The starting design was a 93-residue minibinder that laid one of its strands alongside a strand of its target, a galectin from the leopard gecko Eublepharis macularius. All structures and binding outcomes described here were predicted by computer, and none was measured.

Target sequence: MANARQCPSNNAAASRPIRIWKMTQLERFLVDESIIVKGKVAAKAKSFAISLGQDASNLYICFKPDLANGIIKCHYKKDGKCGPERTCLSCPFHEGQEVQITFFLEGRDNNTIVTVELPDHTQFRFSSPVRRHVNKYVAVDGDFQQYPDRTQ

Starting binder sequence: GEDEALDPNIRHTTLGFRLADGSRVDVQLPEDESVESRVYRLAADAEDEEPALERYTAAEARALLDELRADPDAEPLPRAVAYGGIIIIDFNV

The two are predicted to dock like this:
Amino acid sequence: MANARQCPSNNAAASRPIRIWKMTQLERFLVDESIIVKGKVAAKAKSFAISLGQDASNLYICFKPDLANGIIKCHYKKDGKCGPERTCLSCPFHEGQEVQITFFLEGRDNNTIVTVELPDHTQFRFSSPVRRHVNKYVAVDGDFQQYPDRTQ
Amino acid sequence: GEDEALDPNIRHTTLGFRLADGSRVDVQLPEDESVESRVYRLAADAEDEEPALERYTAAEARALLDELRADPDAEPLPRAVAYGGIIIIDFNV
């Protein structure tokens, strides 16, 4: 049975999003893309989230490992409204682990297929009705270390 | 400004800042200094709107970055590297 959905209120201001403007060249906007997130799971991590999309209101995927419960939850956000949550009964993330998470993005005009490669090299797919865009949005929240390069 | 997409054969680094008034400035630096840098400005409360684009020389972009880094009210945002269809965000560096 599908889980009840909880969509956080608009809290985009609480995150430190990364944006890439005008990424795609020519018609290759429809060519496969990837987003590689490298970082470290916090020492006493319970959960974290990685959100990918066009902007804060239009996310192909909100990828939410729940280490405390040993599951991964995913949903999309379209025009500010969260879609149904899907649950994977596996969570190959460990407290304090340095990880690389790769999001492969493919699809057509109206859909994005997200294939997530986990640290143990297993993959899962998430079909999203949120289309790809030349502008990219990435946000990381929760128990994932978020210390950008600091320059004086 | 122009709406040209980034050259996929040149690595670009995006360095963003949130300003005291809530606005955002993103500096996109190509690794080839002979290629113009791009500065994107987004007004406060306009996160879903198209940003204003200005093209800077490498020297102008460096001067802007020096000003932003020296401003105690400008909050640096995580950086990203883009080339081709790949975006890399490394929080360990």

Binder Gly85, Ile87, Ile89 and Phe91 made backbone hydrogen bonds along target Ser34, Ile36 and Lys38, while their nonpolar side chains, where present, lay against a surface that included target Ile18, Ile20, Met23, Val138 and Val140. Nearby, binder Tyr40 rested on target Trp21 and Lys22, and acidic binder residues paired with target Arg16, Arg19 and Lys22. Each mutant carried substitutions in the binder and was compared with the incumbent, the best design up to that point.

Predicted affinity fell with p.Arg38Lys/p.Ile89Glu. Binder position 38, which had only grazed the target, now made no lasting contact. Ile89 had packed against target Ile18 and Val138, whereas Glu89, in an altered pose, formed a salt bridge with target Lys38 and lost the backbone bond to it. A charge probably suited that nonpolar site poorly, although neither substitution was tested alone.

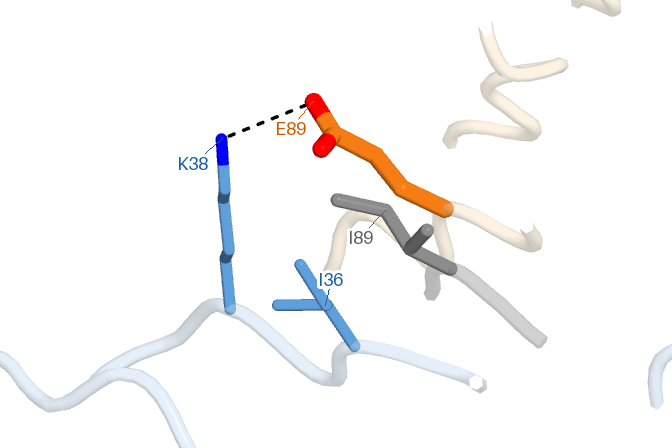
The p.Ile89Glu substitution near target Ile36 and Lys38, with the old binder laid onto the new pose, the old side chain gray, the new one orange and target residues blue. Throughout, dashed lines are the polar contacts of just the one model drawn; a bond that most other predictions lack is treated as absent in the text.

The mutant p.Leu77Pro/p.Phe91Gly came out far behind in the prediction and had no reliable pose. Leu77 had lain against target Arg16, and Phe91 against target Ile18, Val37, Val140, Phe144 and Gln146. Glycine leaves nothing to fill such a site, and proline disrupts strands, so either could have been responsible.

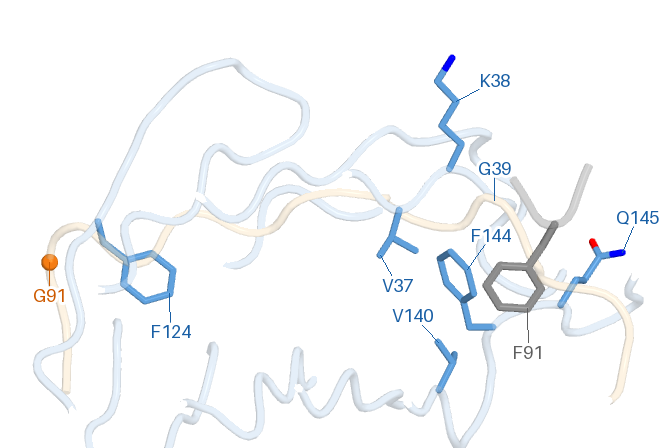
The p.Phe91Gly substitution, laid onto the earlier pose, near target Val37, Val140 and Phe144.

With p.Arg18Met, predicted affinity was essentially unchanged. Neither side chain held a steady contact with the target, which presumably explained why the charge could be removed at little cost.

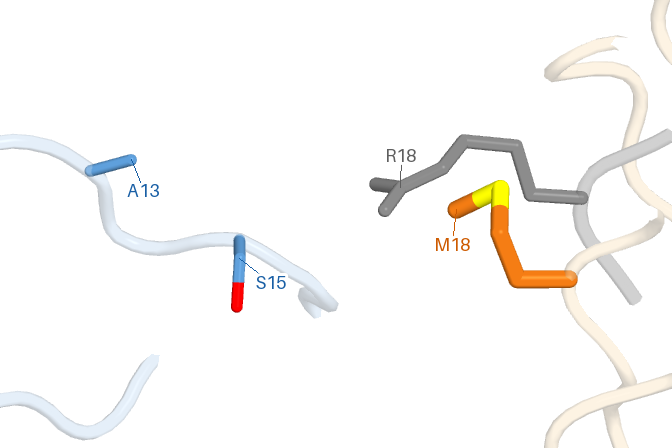
The p.Arg18Met substitution with target Ala13 and Ser15.

The prediction for p.Ile89Leu was also about level with the incumbent. Leucine kept the backbone bonds to target Ile36 and Lys38 and the packing on Val138, while exchanging Ile18 for Ile20. Elsewhere, binder Glu49 gained a backbone hydrogen bond to target Arg19, and binder Gln28 lost its bond to the backbone of target Trp21. The site apparently accepted either shape of aliphatic side chain.

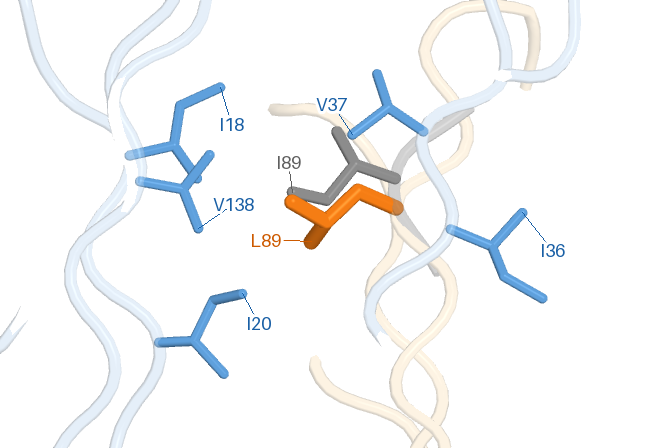
The p.Ile89Leu substitution among target Ile18, Ile20 and Val138.

Introducing p.Gln28Phe lowered predicted affinity. The phenyl ring could not replace glutamine's hydrogen bond to target Trp21 and only brushed that residue. Binder Asp3 also lost its salt bridge with target Lys22, and binder Tyr40 its packing on Trp21. Since the Gln28 bond had disappeared harmlessly in the previous mutant, the bulky ring may have done more damage by unsettling its neighbors.

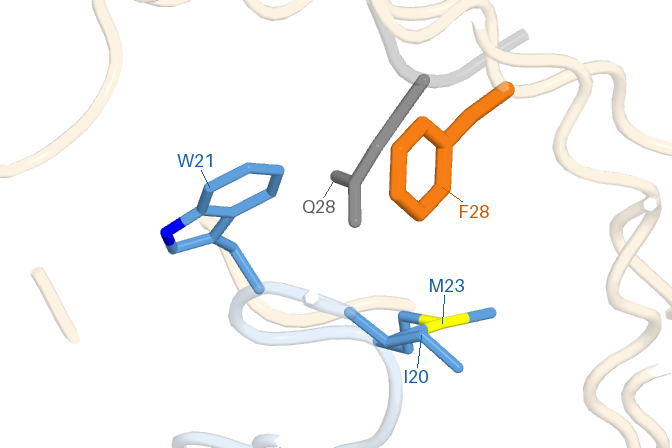
The p.Gln28Phe substitution beside target Ile20, Trp21 and Met23.

For p.Leu77Lys/p.Ile87Leu, predicted affinity dropped steeply, and no dependable pose emerged. Lysine would put a positive charge where Leu77 had met target Arg16. Ile87 had packed against target Ile20, Met23, Ile35 and Lys136 from within the paired strand, a conformation that leucine favors less. Both explanations were plausible, and the pair could not distinguish them.

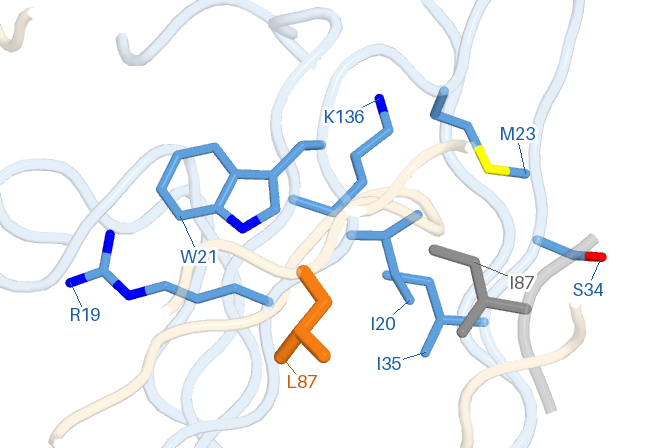
The p.Ile87Leu substitution, laid onto the earlier pose, near target Ile20, Met23, Ile35 and Lys136.

The combination p.Tyr40Met/p.Glu47Tyr finished far behind in the prediction, with its placement uncertain. It removed both the ring that had rested on target Trp21 and Lys22 and the carboxylate that had paired with target Arg19. How much each loss mattered was unresolved.

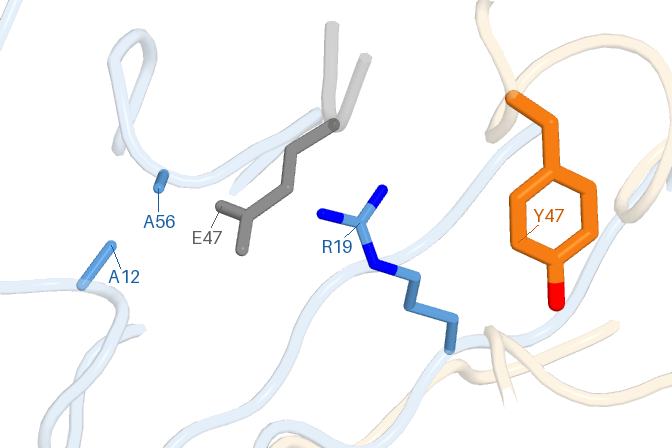
The p.Glu47Tyr substitution, laid onto the earlier pose, with target Ala12, Arg19 and Ala56.

Predicted affinity held steady with p.Arg79Lys. The charge was conserved, and neither residue engaged the target consistently. New contacts from binder Arg24 to the backbone of target Arg19, and from binder Ile89 to target Ile20, brought no evident benefit. The starting design remained the incumbent.

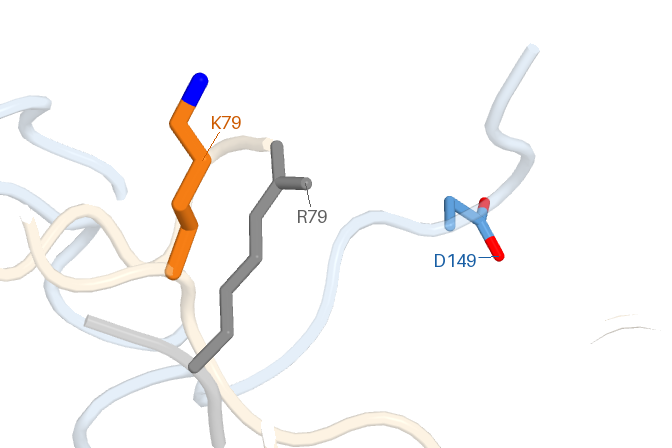
The p.Arg79Lys substitution with target Asp149.

With p.Ile86Gln/p.Val93Met, predicted affinity rose. Ile86 had made only glancing contact, whereas Gln86 hydrogen-bonded to target Ser34 and packed against Ile36. Glutamine can do both because it carries an amide on a short nonpolar stem. Met93, like the valine before it, scarcely reached the target, so Gln86 was the likelier contributor, though it was not isolated. Despite losing the Asp3 salt bridge and the Gln28 hydrogen bond on the binder side, this mutant became the incumbent, and both substitutions were carried forward.

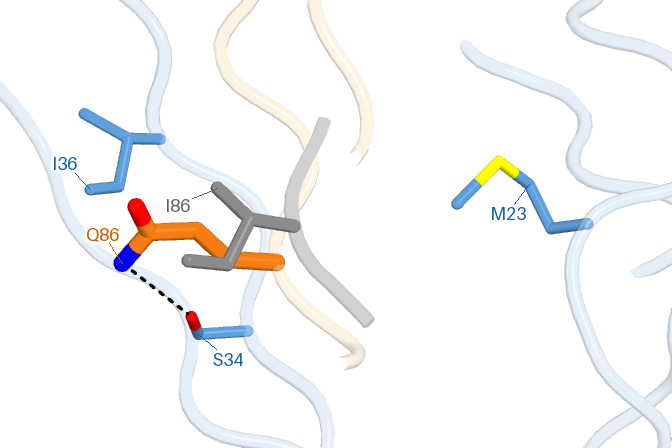
The p.Ile86Gln substitution beside target Met23, Ser34 and Ile36.

Against this new incumbent, p.Phe91Ile came out behind in the prediction. Isoleucine retained the backbone bond to target Lys38 and the packing on Val37, Val140, Phe144 and Gln145. It gave up packing on Ile18, Lys38 and Gln146, as well as a backbone hydrogen bond to Gln145. Binder Glu75 and Asp90 also lost their packing on target Tyr147 and Lys38, respectively. Being nonpolar was apparently not enough here, as the site seemed to need the reach of the ring.

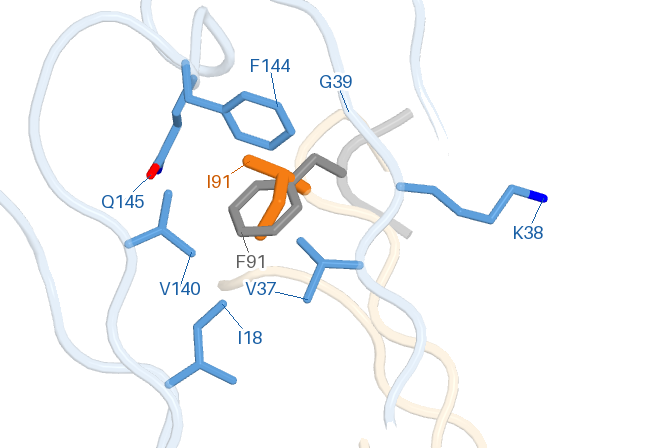
The p.Phe91Ile substitution among target Ile18, Val37, Val140 and Phe144.

A large fall in predicted affinity followed p.Tyr40Glu, which could not be placed with confidence. An acid near target Lys22 might look attractive, but tyrosine had offered a broad face to that residue and to Trp21. This single substitution suggested that charge could not stand in for aromatic packing, in keeping with the earlier mutant containing Met40.

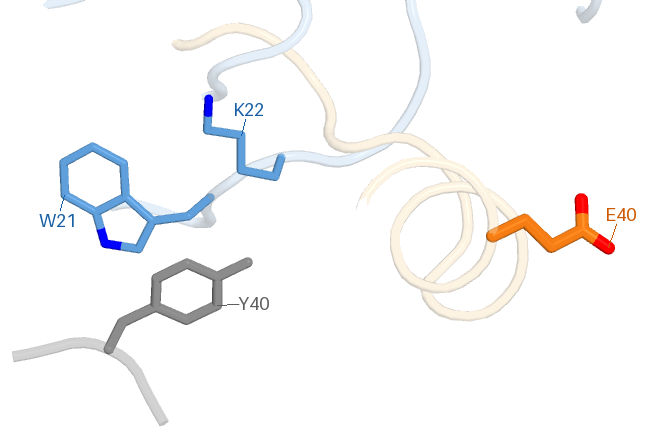
The p.Tyr40Glu substitution, laid onto the earlier pose, beside target Trp21 and Lys22.

The mutant p.Arg24Gln/p.Ile87Pro trailed far behind in the prediction and lacked a credible pose. Arg24 had hydrogen-bonded to the backbone of target Pro17 and Arg19, which the shorter glutamine might not reach. Ile87 had shared backbone bonds with target Ser34 and Ile36, and proline has no amide hydrogen to donate. Broken strand pairing was therefore a likely cause, although the substitution at position 24 may have contributed.

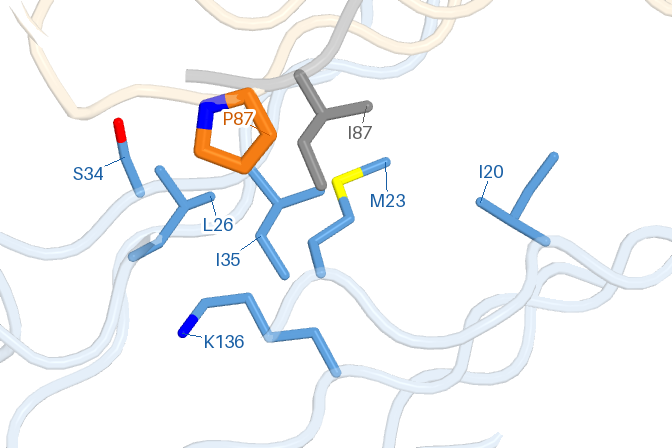
The p.Ile87Pro substitution near target Met23, Ser34, Ile35 and Lys136.

Predicted affinity fell sharply for p.Leu6Asn/p.Glu47Tyr, again without a trustworthy pose. In the incumbent, Leu6 packed on target Met23 and shared a backbone bond with Lys22, while Glu47 packed on target Pro17 and bonded through its backbone to Arg19. Tyr47 had now appeared in two much weaker predictions, which cast suspicion on it, but each time it had a companion substitution.

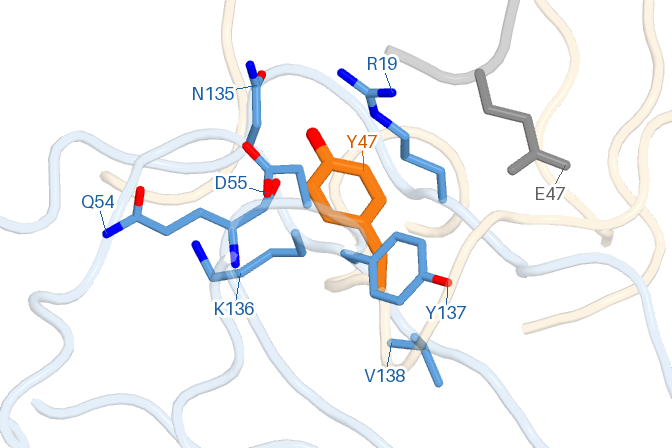
The p.Glu47Tyr substitution, laid onto the earlier pose, with target residues including Arg19, Gln54 and Asp55.

The pair p.Leu6Gln/p.Glu75Ala left predicted affinity about where it was. Gln6 only skimmed target Lys22, Met23 and Thr24, and Ala75 gave up glutamate's packing on target Tyr147, coming only loosely near Arg150. These contacts thus seemed dispensable. Tolerance of a polar residue at position 6 also pointed toward Tyr47 as the earlier problem, though asparagine and glutamine need not behave alike.

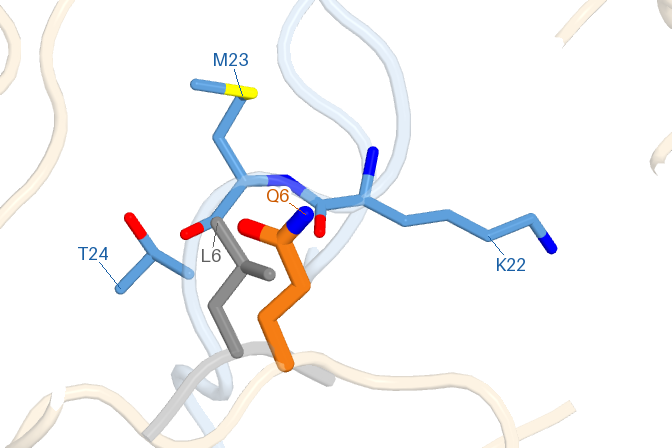
The p.Leu6Gln substitution beside target Lys22, Met23 and Thr24.

With p.Pro78Phe, predicted affinity rose substantially. Proline had packed against target Ile18 and Pro148, whereas phenylalanine reached Ile20. The ring plausibly covered this nonpolar surface better, and replacing proline may also have relaxed the binder strand. Other contacts shifted too: binder Ala5 and Leu6 settled on target Leu26 and Thr24, and binder Asp48 formed a salt bridge with target Arg19. Packing was lost between binder Leu6, Tyr40 and Pro76 and target Met23, Trp21 and Arg150, respectively. This mutant became the incumbent.

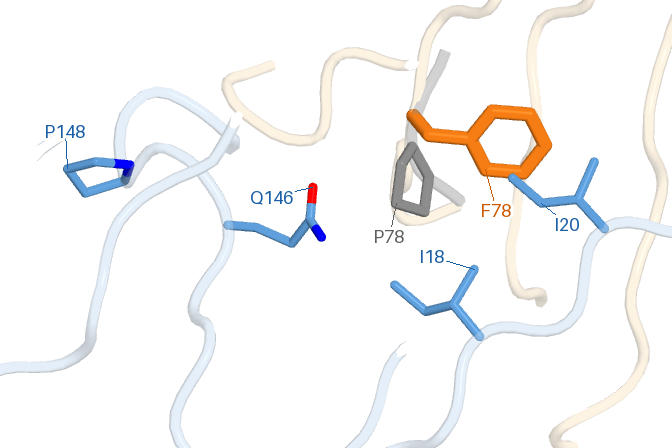
The p.Pro78Phe substitution near target Ile18, Ile20 and Pro148.

The best design overall was thus p.Pro78Phe/p.Ile86Gln/p.Val93Met, which came out far ahead of the start in the prediction and had a confidently modelled interface.

Final binder sequence: GEDEALDPNIRHTTLGFRLADGSRVDVQLPEDESVESRVYRLAADAEDEEPALERYTAAEARALLDELRADPDAEPLFRAVAYGGQIIIDFNM

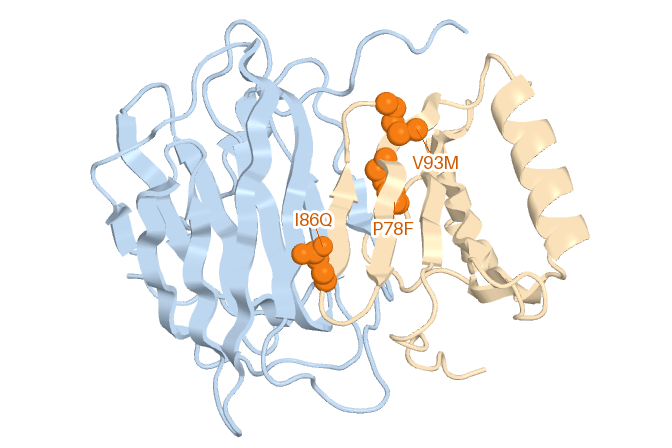
The whole final complex, with the target pale blue, the binder pale orange and the side chains that differ from the start shown as orange spheres.

For this target, the predictions favored a binder strand paired with target Ser34, Ile36 and Lys38, together with nonpolar cover for target Ile18, Ile20, Met23, Val37, Val138 and Val140. On the binder, that meant phenylalanine at 78 and 91, isoleucine or leucine at 89, and probably isoleucine at 87. They also favored tyrosine at 40 against target Lys22 and, less certainly, glutamine at 86. Acidic residues faced target Arg16, Arg19 and Lys22 in the best design, although individual salt bridges came and went. Binder positions 6, 18, 75 and 79 tolerated the substitutions in the mutants that stayed level.

The predictions argued most directly against a smaller side chain at binder position 91, an acid at 40 and a bulky ring at 28. On the weaker evidence of paired substitutions, they also discouraged a charge at 89, proline in the paired strand, proline or lysine at 77, and tyrosine at 47.